Engineer: A tyrosine near the end of the target's chain stands out, because all three of the nanobody's binding loops reach it. The target is a dirigent protein from the leotiomyceta fungi, possibly just one domain.

The target sequence is MLRSATIALAALSAIASAANITTLKPSSLTPFLHMDLKVEDSTFVTTTNGILTGQANNQGGTFSGNITGTVLKLGTEYETFPTAGMQAQSTYDNVFSLNTTDGTAMLLTVAANIHYTPNADGTIQLRGFGRMTFGASTPQYEYLTYGDYVTEFEAIYPSGKVSVDVFELGSSGHY

The starting nanobody is DVQLQASGGGSVQAGGSLRLSCVASQNVSIFNLVGWYRQVPGSQRERVALIFVGLLDYAGSVEGRFTISRDNAKNSIYLQMNNLKPEDSAVYYCRAVRGREYWGQGTQVTVSS

Computed backbone of the complex, before any changes:
Amino acid sequence: MLRSATIALAALSAIASAANITTLKPSSLTPFLHMDLKVEDSTFVTTTNGILTGQANNQGGTFSGNITGTVLKLGTEYETFPTAGMQAQSTYDNVFSLNTTDGTAMLLTVAANIHYTPNADGTIQLRGFGRMTFGASTPQYEYLTYGDYVTEFEAIYPSGKVSVDVFELGSSGHY
Amino acid sequence: DVQLQASGGGSVQAGGSLRLSCVASQNVSIFNLVGWYRQVPGSQRERVALIFVGLLDYAGSVEGRFTISRDNAKNSIYLQMNNLKPEDSAVYYCRAVRGREYWGQGTQVTVSS
Repeated sequence: MLRSATIALAALSAIASAANITTLKPSSLTPFLHMDLKVEDSTFVTTTNGILTGQANNQGGTFSGNITGTVLKLGTEYETFPTAGMQAQSTYDNVFSLNTTDGTAMLLTVAANIHYTPNADGTIQLRGFGRMTFGASTPQYEYLTYGDYVTEFEAIYPSGKVSVDVFELGSSGHY
Repeated sequence: DVQLQASGGGSVQAGGSLRLSCVASQNVSIFNLVGWYRQVPGSQRERVALIFVGLLDYAGSVEGRFTISRDNAKNSIYLQMNNLKPEDSAVYYCRAVRGREYWGQGTQVTVSS
């Protein structure tokens, strides 16, 4: 019995000895809001340097959480693939127009990378990670401009739908 | 509306080659996804190869043996199949996606051992 406890303590010590790569602890991620978006296929142009740049009009959606409302069918999303037939990643840029349930307009600027994984059934799993920045139109929502927000989103192509989660970053201090 | 016409199937001995063709009624460059899929009776249709915008993808069982390509000038999608095995015997379907998905009628590939 004591020998078994000693072995368990040694195993815990080995796990605890993993080196810290950073001086700060990993940032906290606090759930902030969820978005459900409708999307359409982008139209791509290949530039002479081999880069594919795509555009699509925003198709709207909804958001809920610490703020709640609708995403307007306004503006254009942009996607860029570095070279046709190479990598399973694109960059994504957009500015969403939001209308809160109390009727307040806001902007939500997005810069992200999207990763693509083909599924056995022939659909494509999309997973994106990025940064979001609010633009407030009234003092009531100005506090959103002081926060630091990141997003993870996912979709199955060609469902025409994207599920988006937004998290607020916080400091966890030093080790 | 988009129509896809698949052709090029046939019977071949193991180790042989075939080239499948799929002609689209519209310019194939408008499709963000084009691909080839196959189905054996009693099984689900499975991905063989696809082009999704800037990404090429192959099923592990065909990688190195099959090559998908797109020729916008001929409005066509191709599947070059080399070193064929009996396990490759199936009906092969081409697919194109723009908003909706469109399927070809299929072309039979039979590989004898």

Numbering runs sequentially along each chain. What surrounds that tyrosine?

Analyst: It is target Y157, part of a largely hydrophobic surface with F44, F81, Y116, P118 and I124, bordered by D41, S42 and T43. Nothing here is measured in a lab: structures and outcomes alike come from prediction. Each candidate is compared with the incumbent, the best design so far.

Engineer: Is the R98E variant, changed in CDR3, a stronger binder?

Analyst: No, it is predicted to be weaker. Binder R98 rests against target D41 and hydrogen-bonds to T43 and the S42 backbone. Glutamate only grazes D41, and an acid probably suits that acidic neighbour poorly.

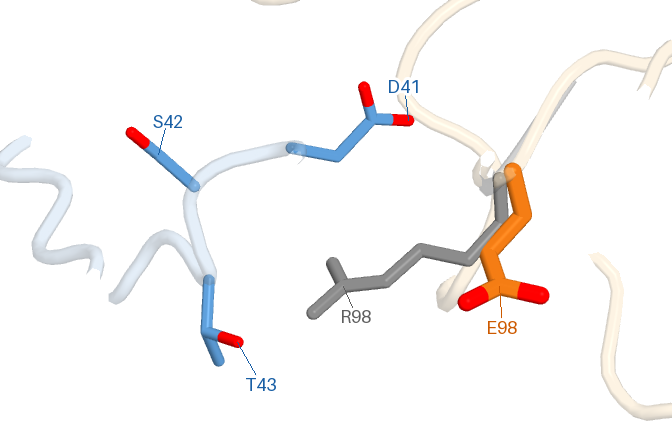
R98E beside target D41, S42 and T43, with the old side chain gray, the new one orange and target residues blue. Throughout, dashed lines are the polar contacts of just the one model drawn; the text follows the consensus of the predictions, so the two can differ.

Engineer: How would L55A with R95S change engagement with the target?

Analyst: They weaken it in the model. In CDR2, leucine lies against target A88 and P118, whereas alanine touches M86 instead. In CDR3, serine loses arginine's hydrogen bond to the target's G122 backbone. Either shortening could be responsible.

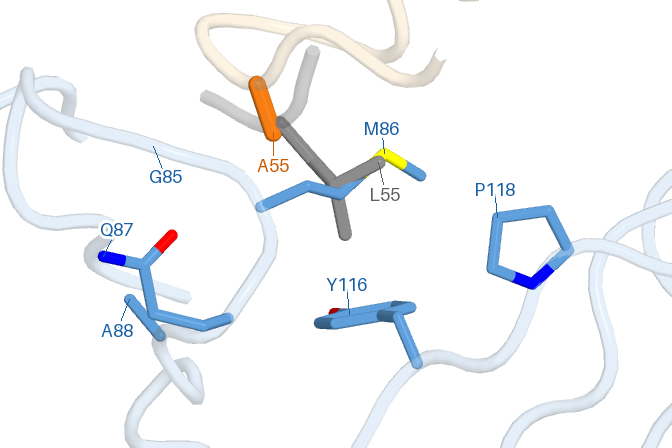
L55A with target M86, A88 and P118.

Engineer: Would F52L, in CDR2, be preferred over the incumbent?

Analyst: No, the incumbent is expected to bind better. Binder F52 spans target Y116, I124 and Y157. Leucine keeps Y116 and I124 but misses Y157, which suggests that the ring's reach matters beyond simple hydrophobicity.

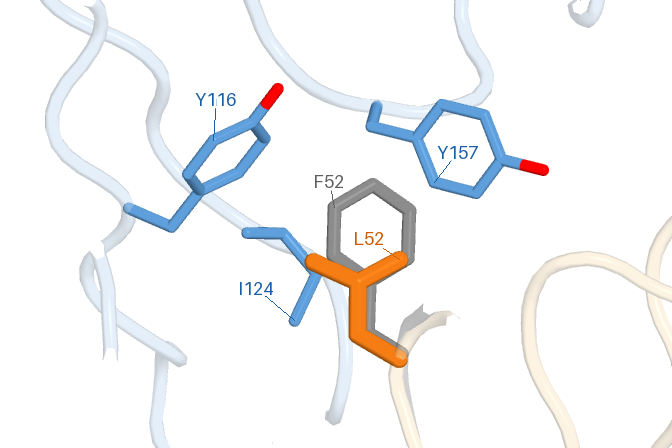
F52L with target Y116, I124 and Y157.

Engineer: State how L33P with F52V alters the interaction.

Analyst: The predicted interaction is greatly diminished. Binder L33, in CDR1, ordinarily shares target I124 and Y157 with F52, but this candidate cannot be placed reliably. Valine is short and proline constrains the backbone, so either could disrupt that cluster.

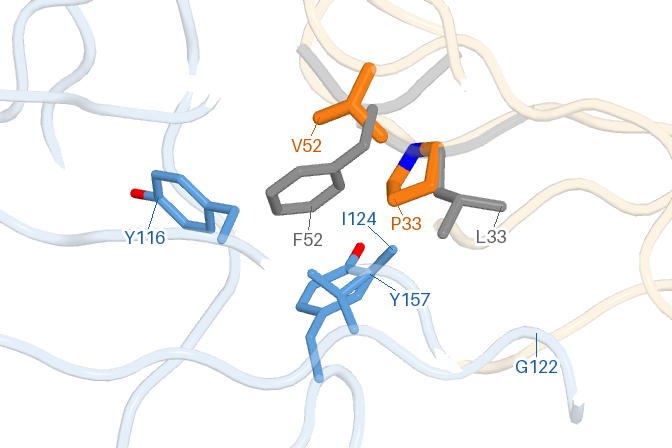
L33P and F52V, laid onto the earlier design's pose, near target Y116, I124 and Y157.

Engineer: Assume G54A and D57W are introduced in CDR2. Is binding predicted to drop?

Analyst: No, it is predicted to rise. Alanine meets target F81, where glycine only skimmed a nearby loop. Tryptophan extends aspartate's contact with target P118 to Y116 and I124, and binder L55 gains F81 and Y116. Better hydrophobic coverage is the likely reason, though the credit cannot be divided. Both changes enter the incumbent.

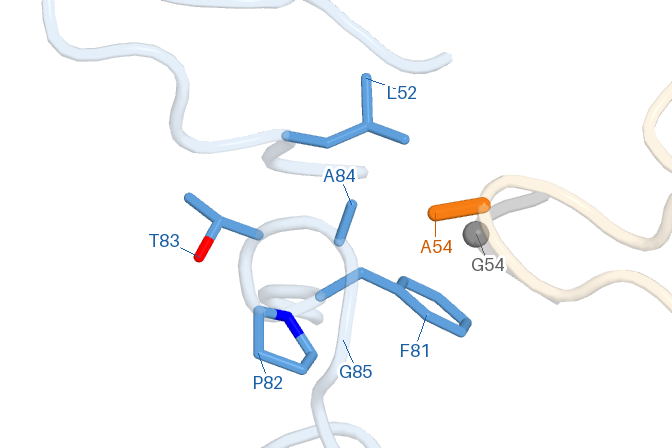
G54A with target L52, F81 and P82.

Engineer: Is the variant with N32K and L33V, both in CDR1, a stronger binder?

Analyst: No, it is predicted to be far weaker. Lysine gains a salt bridge with target E79 but gives up asparagine's hydrogen bond to the S42 backbone. Valine keeps target Y157 and loses I124, while binder R98 lets go of T43. The new charge pair apparently cannot offset those losses.

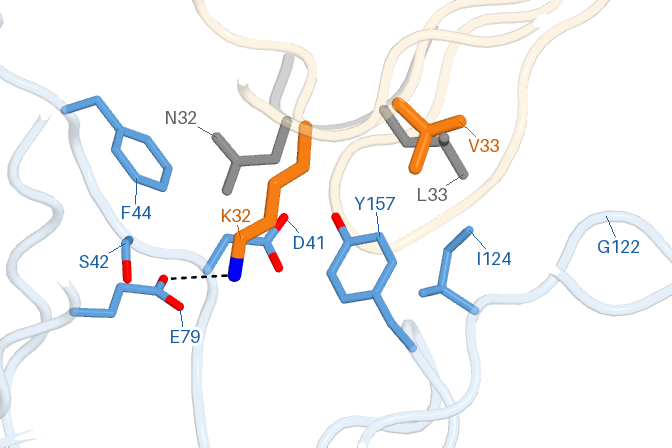
N32K and L33V with target S42, E79, I124 and Y157.

Engineer: How would R95T with R98T change engagement?

Analyst: Modelled engagement weakens sharply. Binder T95 has no lasting contact where arginine bonded to target G122, and T98 loses the hydrogen bonds to S42 and T43. Threonine can form such bonds, but is probably too short to do so from here.

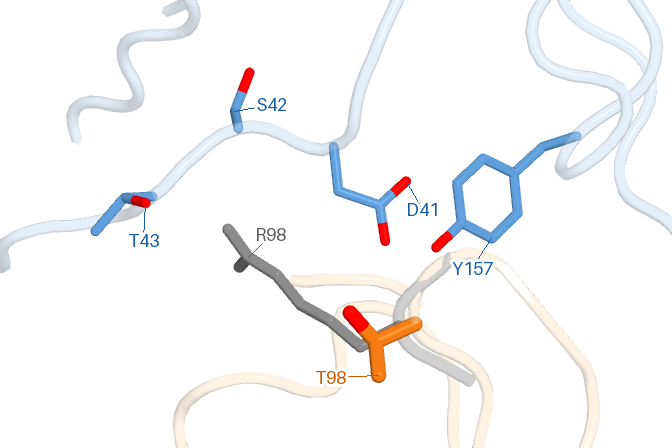
R98T with target D41, S42, T43 and Y157.

Engineer: Would N32S with R98E be preferred over the incumbent?

Analyst: No, the prediction favors the incumbent. Serine touches target Y157 in place of asparagine's hold on S42 and F44. Glutamate puts negative charge near target D41, where arginine was complementary. R98E already loses alone, so serine's share is unclear.

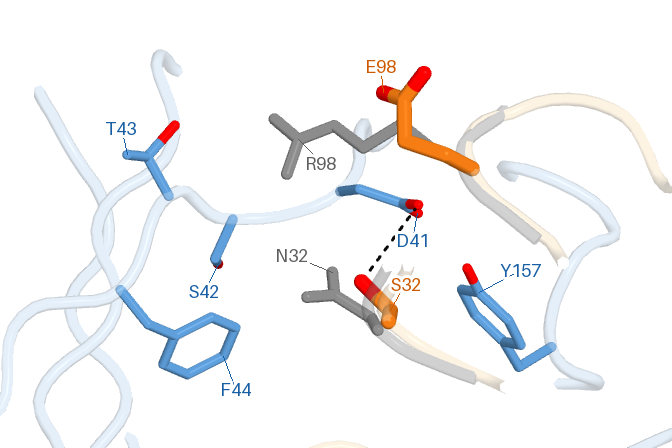
N32S and R98E with target D41, S42, F44 and Y157.

Engineer: State how F52I with W57Y alters the interaction.

Analyst: It is greatly diminished in the prediction. Both original rings lie on target Y116 and I124, and no dependable arrangement emerges with their replacements. The earlier F52L result makes isoleucine a suspect, but this pair cannot settle that.

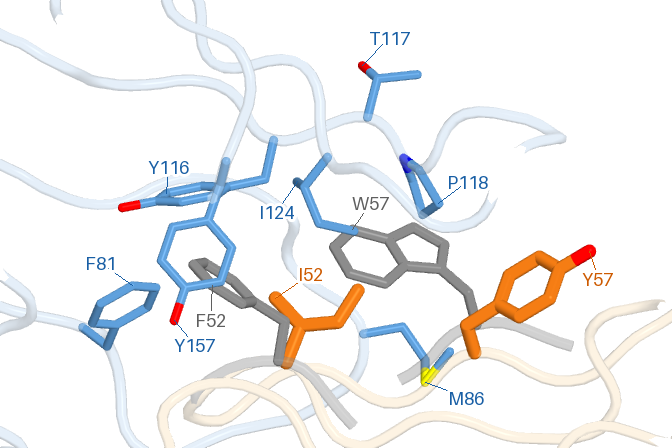
F52I and W57Y with target Y116, P118, I124 and Y157.

Engineer: Assume L50R and F52Y are introduced in CDR2. Is binding predicted to drop?

Analyst: Yes, it is predicted to drop steeply. Tyrosine keeps phenylalanine's partners, and arginine reaches target P118 and the G122 backbone, where leucine made only glancing contact. However, binder N32 loses target F44, and framework residues Y37 and R47 lose packing. Added bulk or polarity may unsettle the fit, but the contacts do not single out a cause.

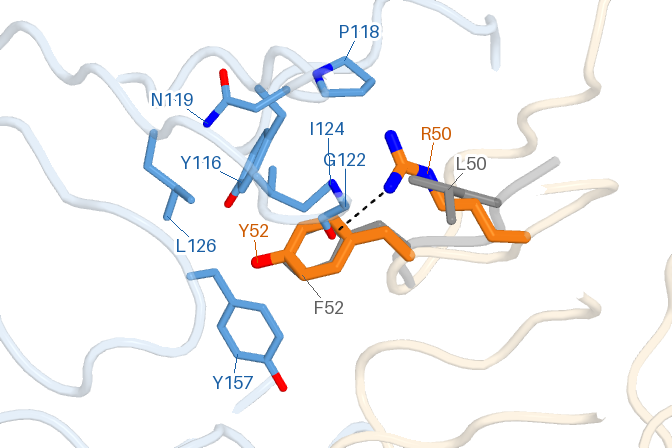
L50R and F52Y with target Y116, P118, G122, I124 and Y157.

Engineer: Is W57Y alone a stronger binder?

Analyst: No, it is predicted to bind about as well. Tyrosine retains target P118 and I124 while missing Y116, and binder L50 picks up I124. A smaller aromatic seems adequate, which points to F52I in the earlier pair. The incumbent keeps W57.

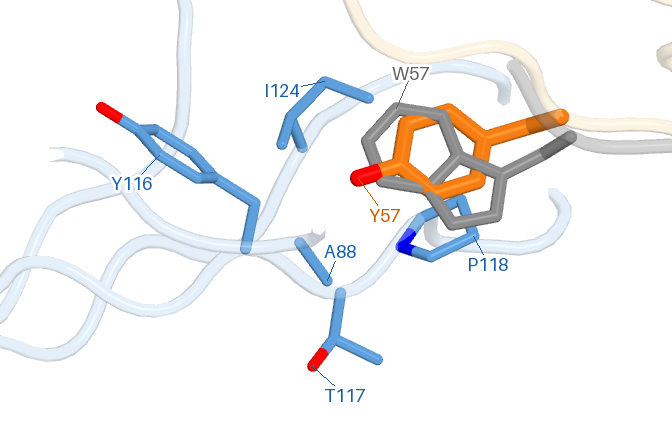
W57Y with target Y116, P118 and I124.

Engineer: How would F52M change engagement?

Analyst: Predicted engagement becomes much weaker. Phenylalanine bridges target Y116, I124 and Y157, while the methionine candidate has no trustworthy placement to inspect. A flexible hydrophobic chain seems a poor substitute for a rigid, flat ring.

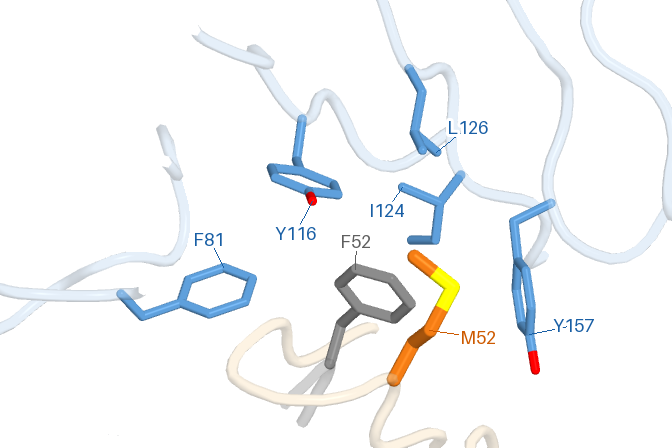
F52M with target Y116, I124 and Y157.

Engineer: Would L55Y with W57Q be preferred over the incumbent?

Analyst: No, the incumbent is modelled as the better binder. Tyrosine keeps target A88 but trades leucine's F81 and Y116 for Q87 and P118. Glutamine retains only P118 from tryptophan's footprint. Together they uncover hydrophobic surface, which plausibly explains the loss.

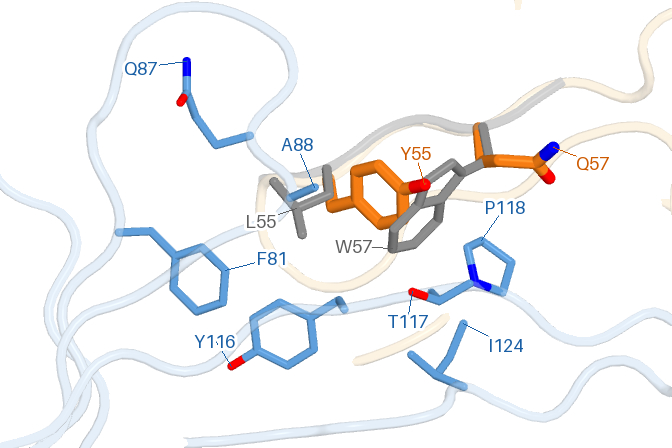
L55Y and W57Q with target F81, A88, Y116, P118 and I124.

Engineer: State how A54R with L56K, both in CDR2, alters the interaction.

Analyst: The computed interaction is enhanced. Arginine keeps alanine's contact with target F81, adds target L52 and A84, and hydrogen-bonds to the backbone of target G50 and P82. Its long stem can pack while its tip reaches backbone oxygens. Binder position 56 has no persistent contact before or after, so arginine is the likelier contributor, though it is not tried alone. Both changes carry forward.

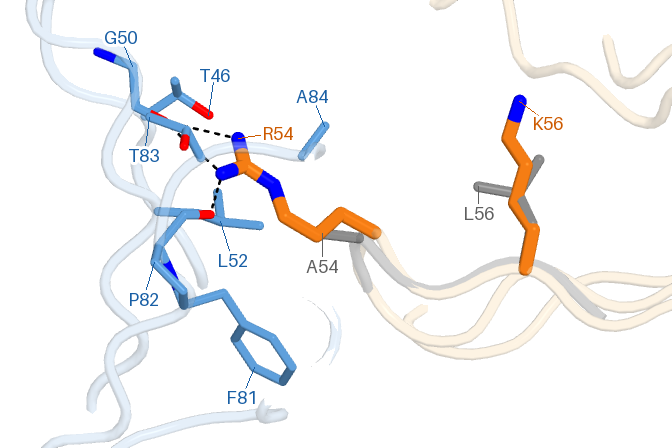
A54R and L56K with target G50, L52, F81, P82 and A84.

Engineer: Assume E101G is introduced in CDR3. Is binding predicted to drop?

Analyst: No, it is predicted to rise. Neither glutamate nor glycine holds a contact with the target. Binder L50 gains target G122 while R95 loses its hydrogen bond there, so that bond appears dispensable. The contacts do not explain the gain; loop flexibility or the removed charge might. G101 joins the incumbent.

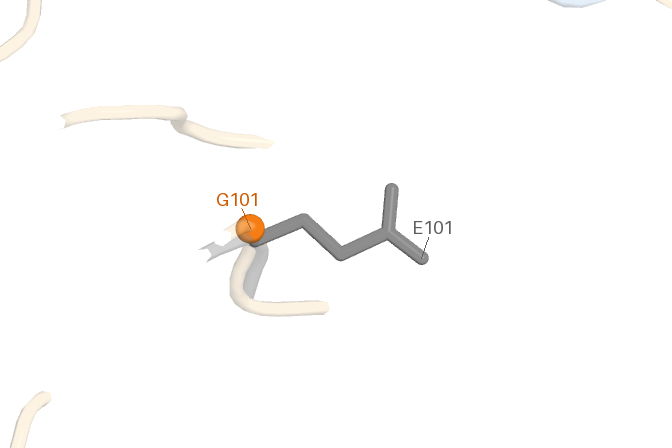
E101G, with no target residue close enough to be drawn.

Engineer: Is the L33K and L50Y variant a stronger binder?

Analyst: No, it is expected to be much weaker. Lysine keeps target Y157 and bonds to the G122 backbone, but abandons leucine's contact with I124. Tyrosine adds I124 to position 50's contact with G122, while binder R47 shifts away from target P118 and N119. Charge in the hydrophobic cluster and crowding beside it are both plausible causes.

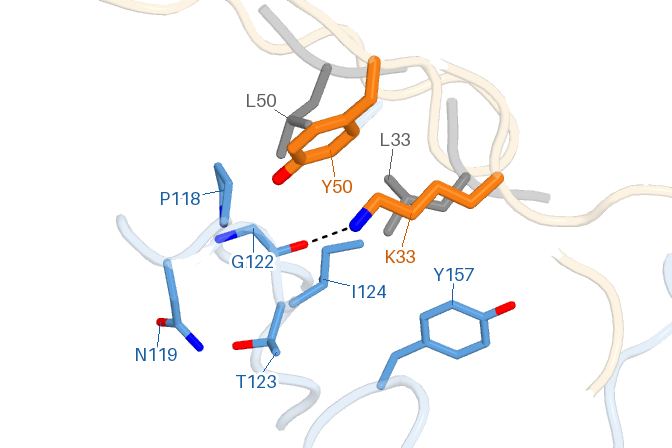
L33K and L50Y with target G122, I124 and Y157.

Engineer: How would W57D with G101E change engagement?

Analyst: They weaken it, according to the prediction. Both restore starting residues. Aspartate keeps target P118 but loses Y116 and I124, and glutamate, like glycine, stays off the target. Since this also undoes the helpful E101G, the loss cannot be assigned to W57D alone.

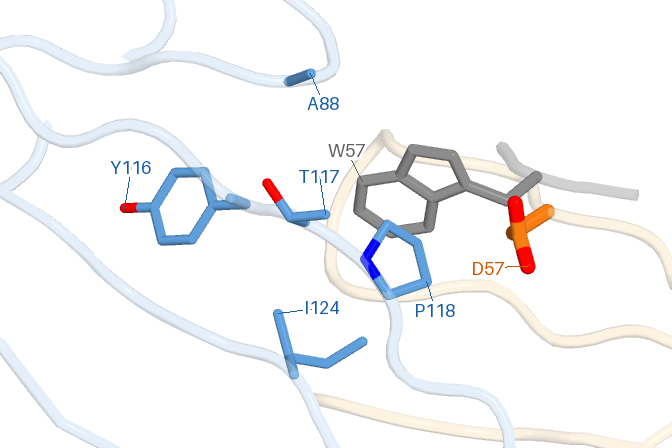
W57D with target Y116, P118 and I124.

Engineer: Would N32D with W57D be preferred over the incumbent?

Analyst: No, the incumbent is predicted to bind far better. Binder D57 again retains only target P118. Binder D32 preserves asparagine's hydrogen bond to the S42 backbone, but loses F44 and sits close to the negative D41. Repulsion there probably compounds the loss of the tryptophan.

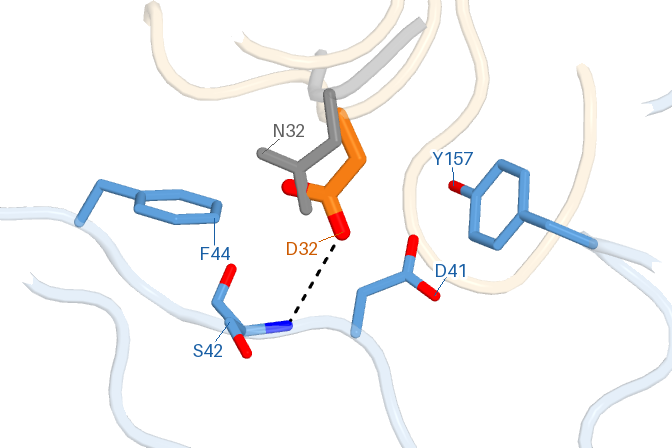
N32D with target D41, S42, F44 and Y157.

Engineer: Which design comes out best overall?

Analyst: The one carrying G54R, L56K, D57W and E101G relative to the start. It is predicted to bind far better, with a confidently modelled interface.

Its sequence is DVQLQASGGGSVQAGGSLRLSCVASQNVSIFNLVGWYRQVPGSQRERVALIFVRLKWYAGSVEGRFTISRDNAKNSIYLQMNNLKPEDSAVYYCRAVRGRGYWGQGTQVTVSS

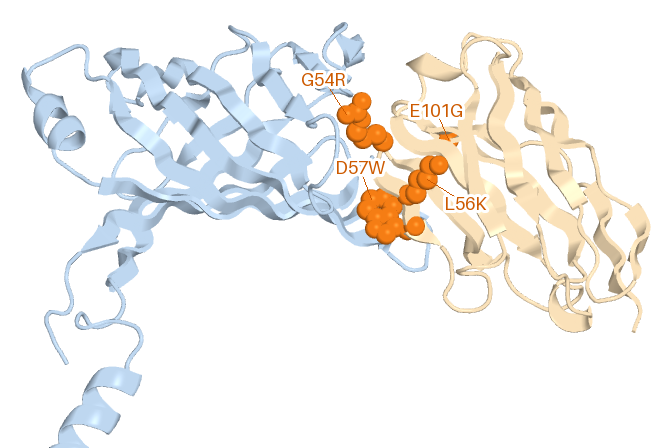
The whole final complex, with the target pale blue, the binder pale orange and side chains that differ from the start as orange spheres.

Engineer: So what does this target want from a binder?

Analyst: The predictions favor a hydrophobic core over target Y116, I124 and Y157, built from binder F52, L33 and an aromatic at 57, either tryptophan or tyrosine. Binder V53 and L55 extend that cover to target F81, and V97 rests on Y157 and P158.

Around the core, they favor side chains that hydrogen-bond to exposed backbone: binder R98 at target D41 and S42, neutral N32 at S42, and R54 at G50, P82 and T83. Glycine is preferred to glutamate at binder 101, for reasons that remain unclear.

They disfavor replacing F52 and placing acids near target D41. On the weaker evidence of paired changes, they also disfavor replacing L33, enlarging L50 or putting a nonaromatic polar residue at 57. A new hydrogen bond or salt bridge is no assurance of better predicted binding when existing packing is lost.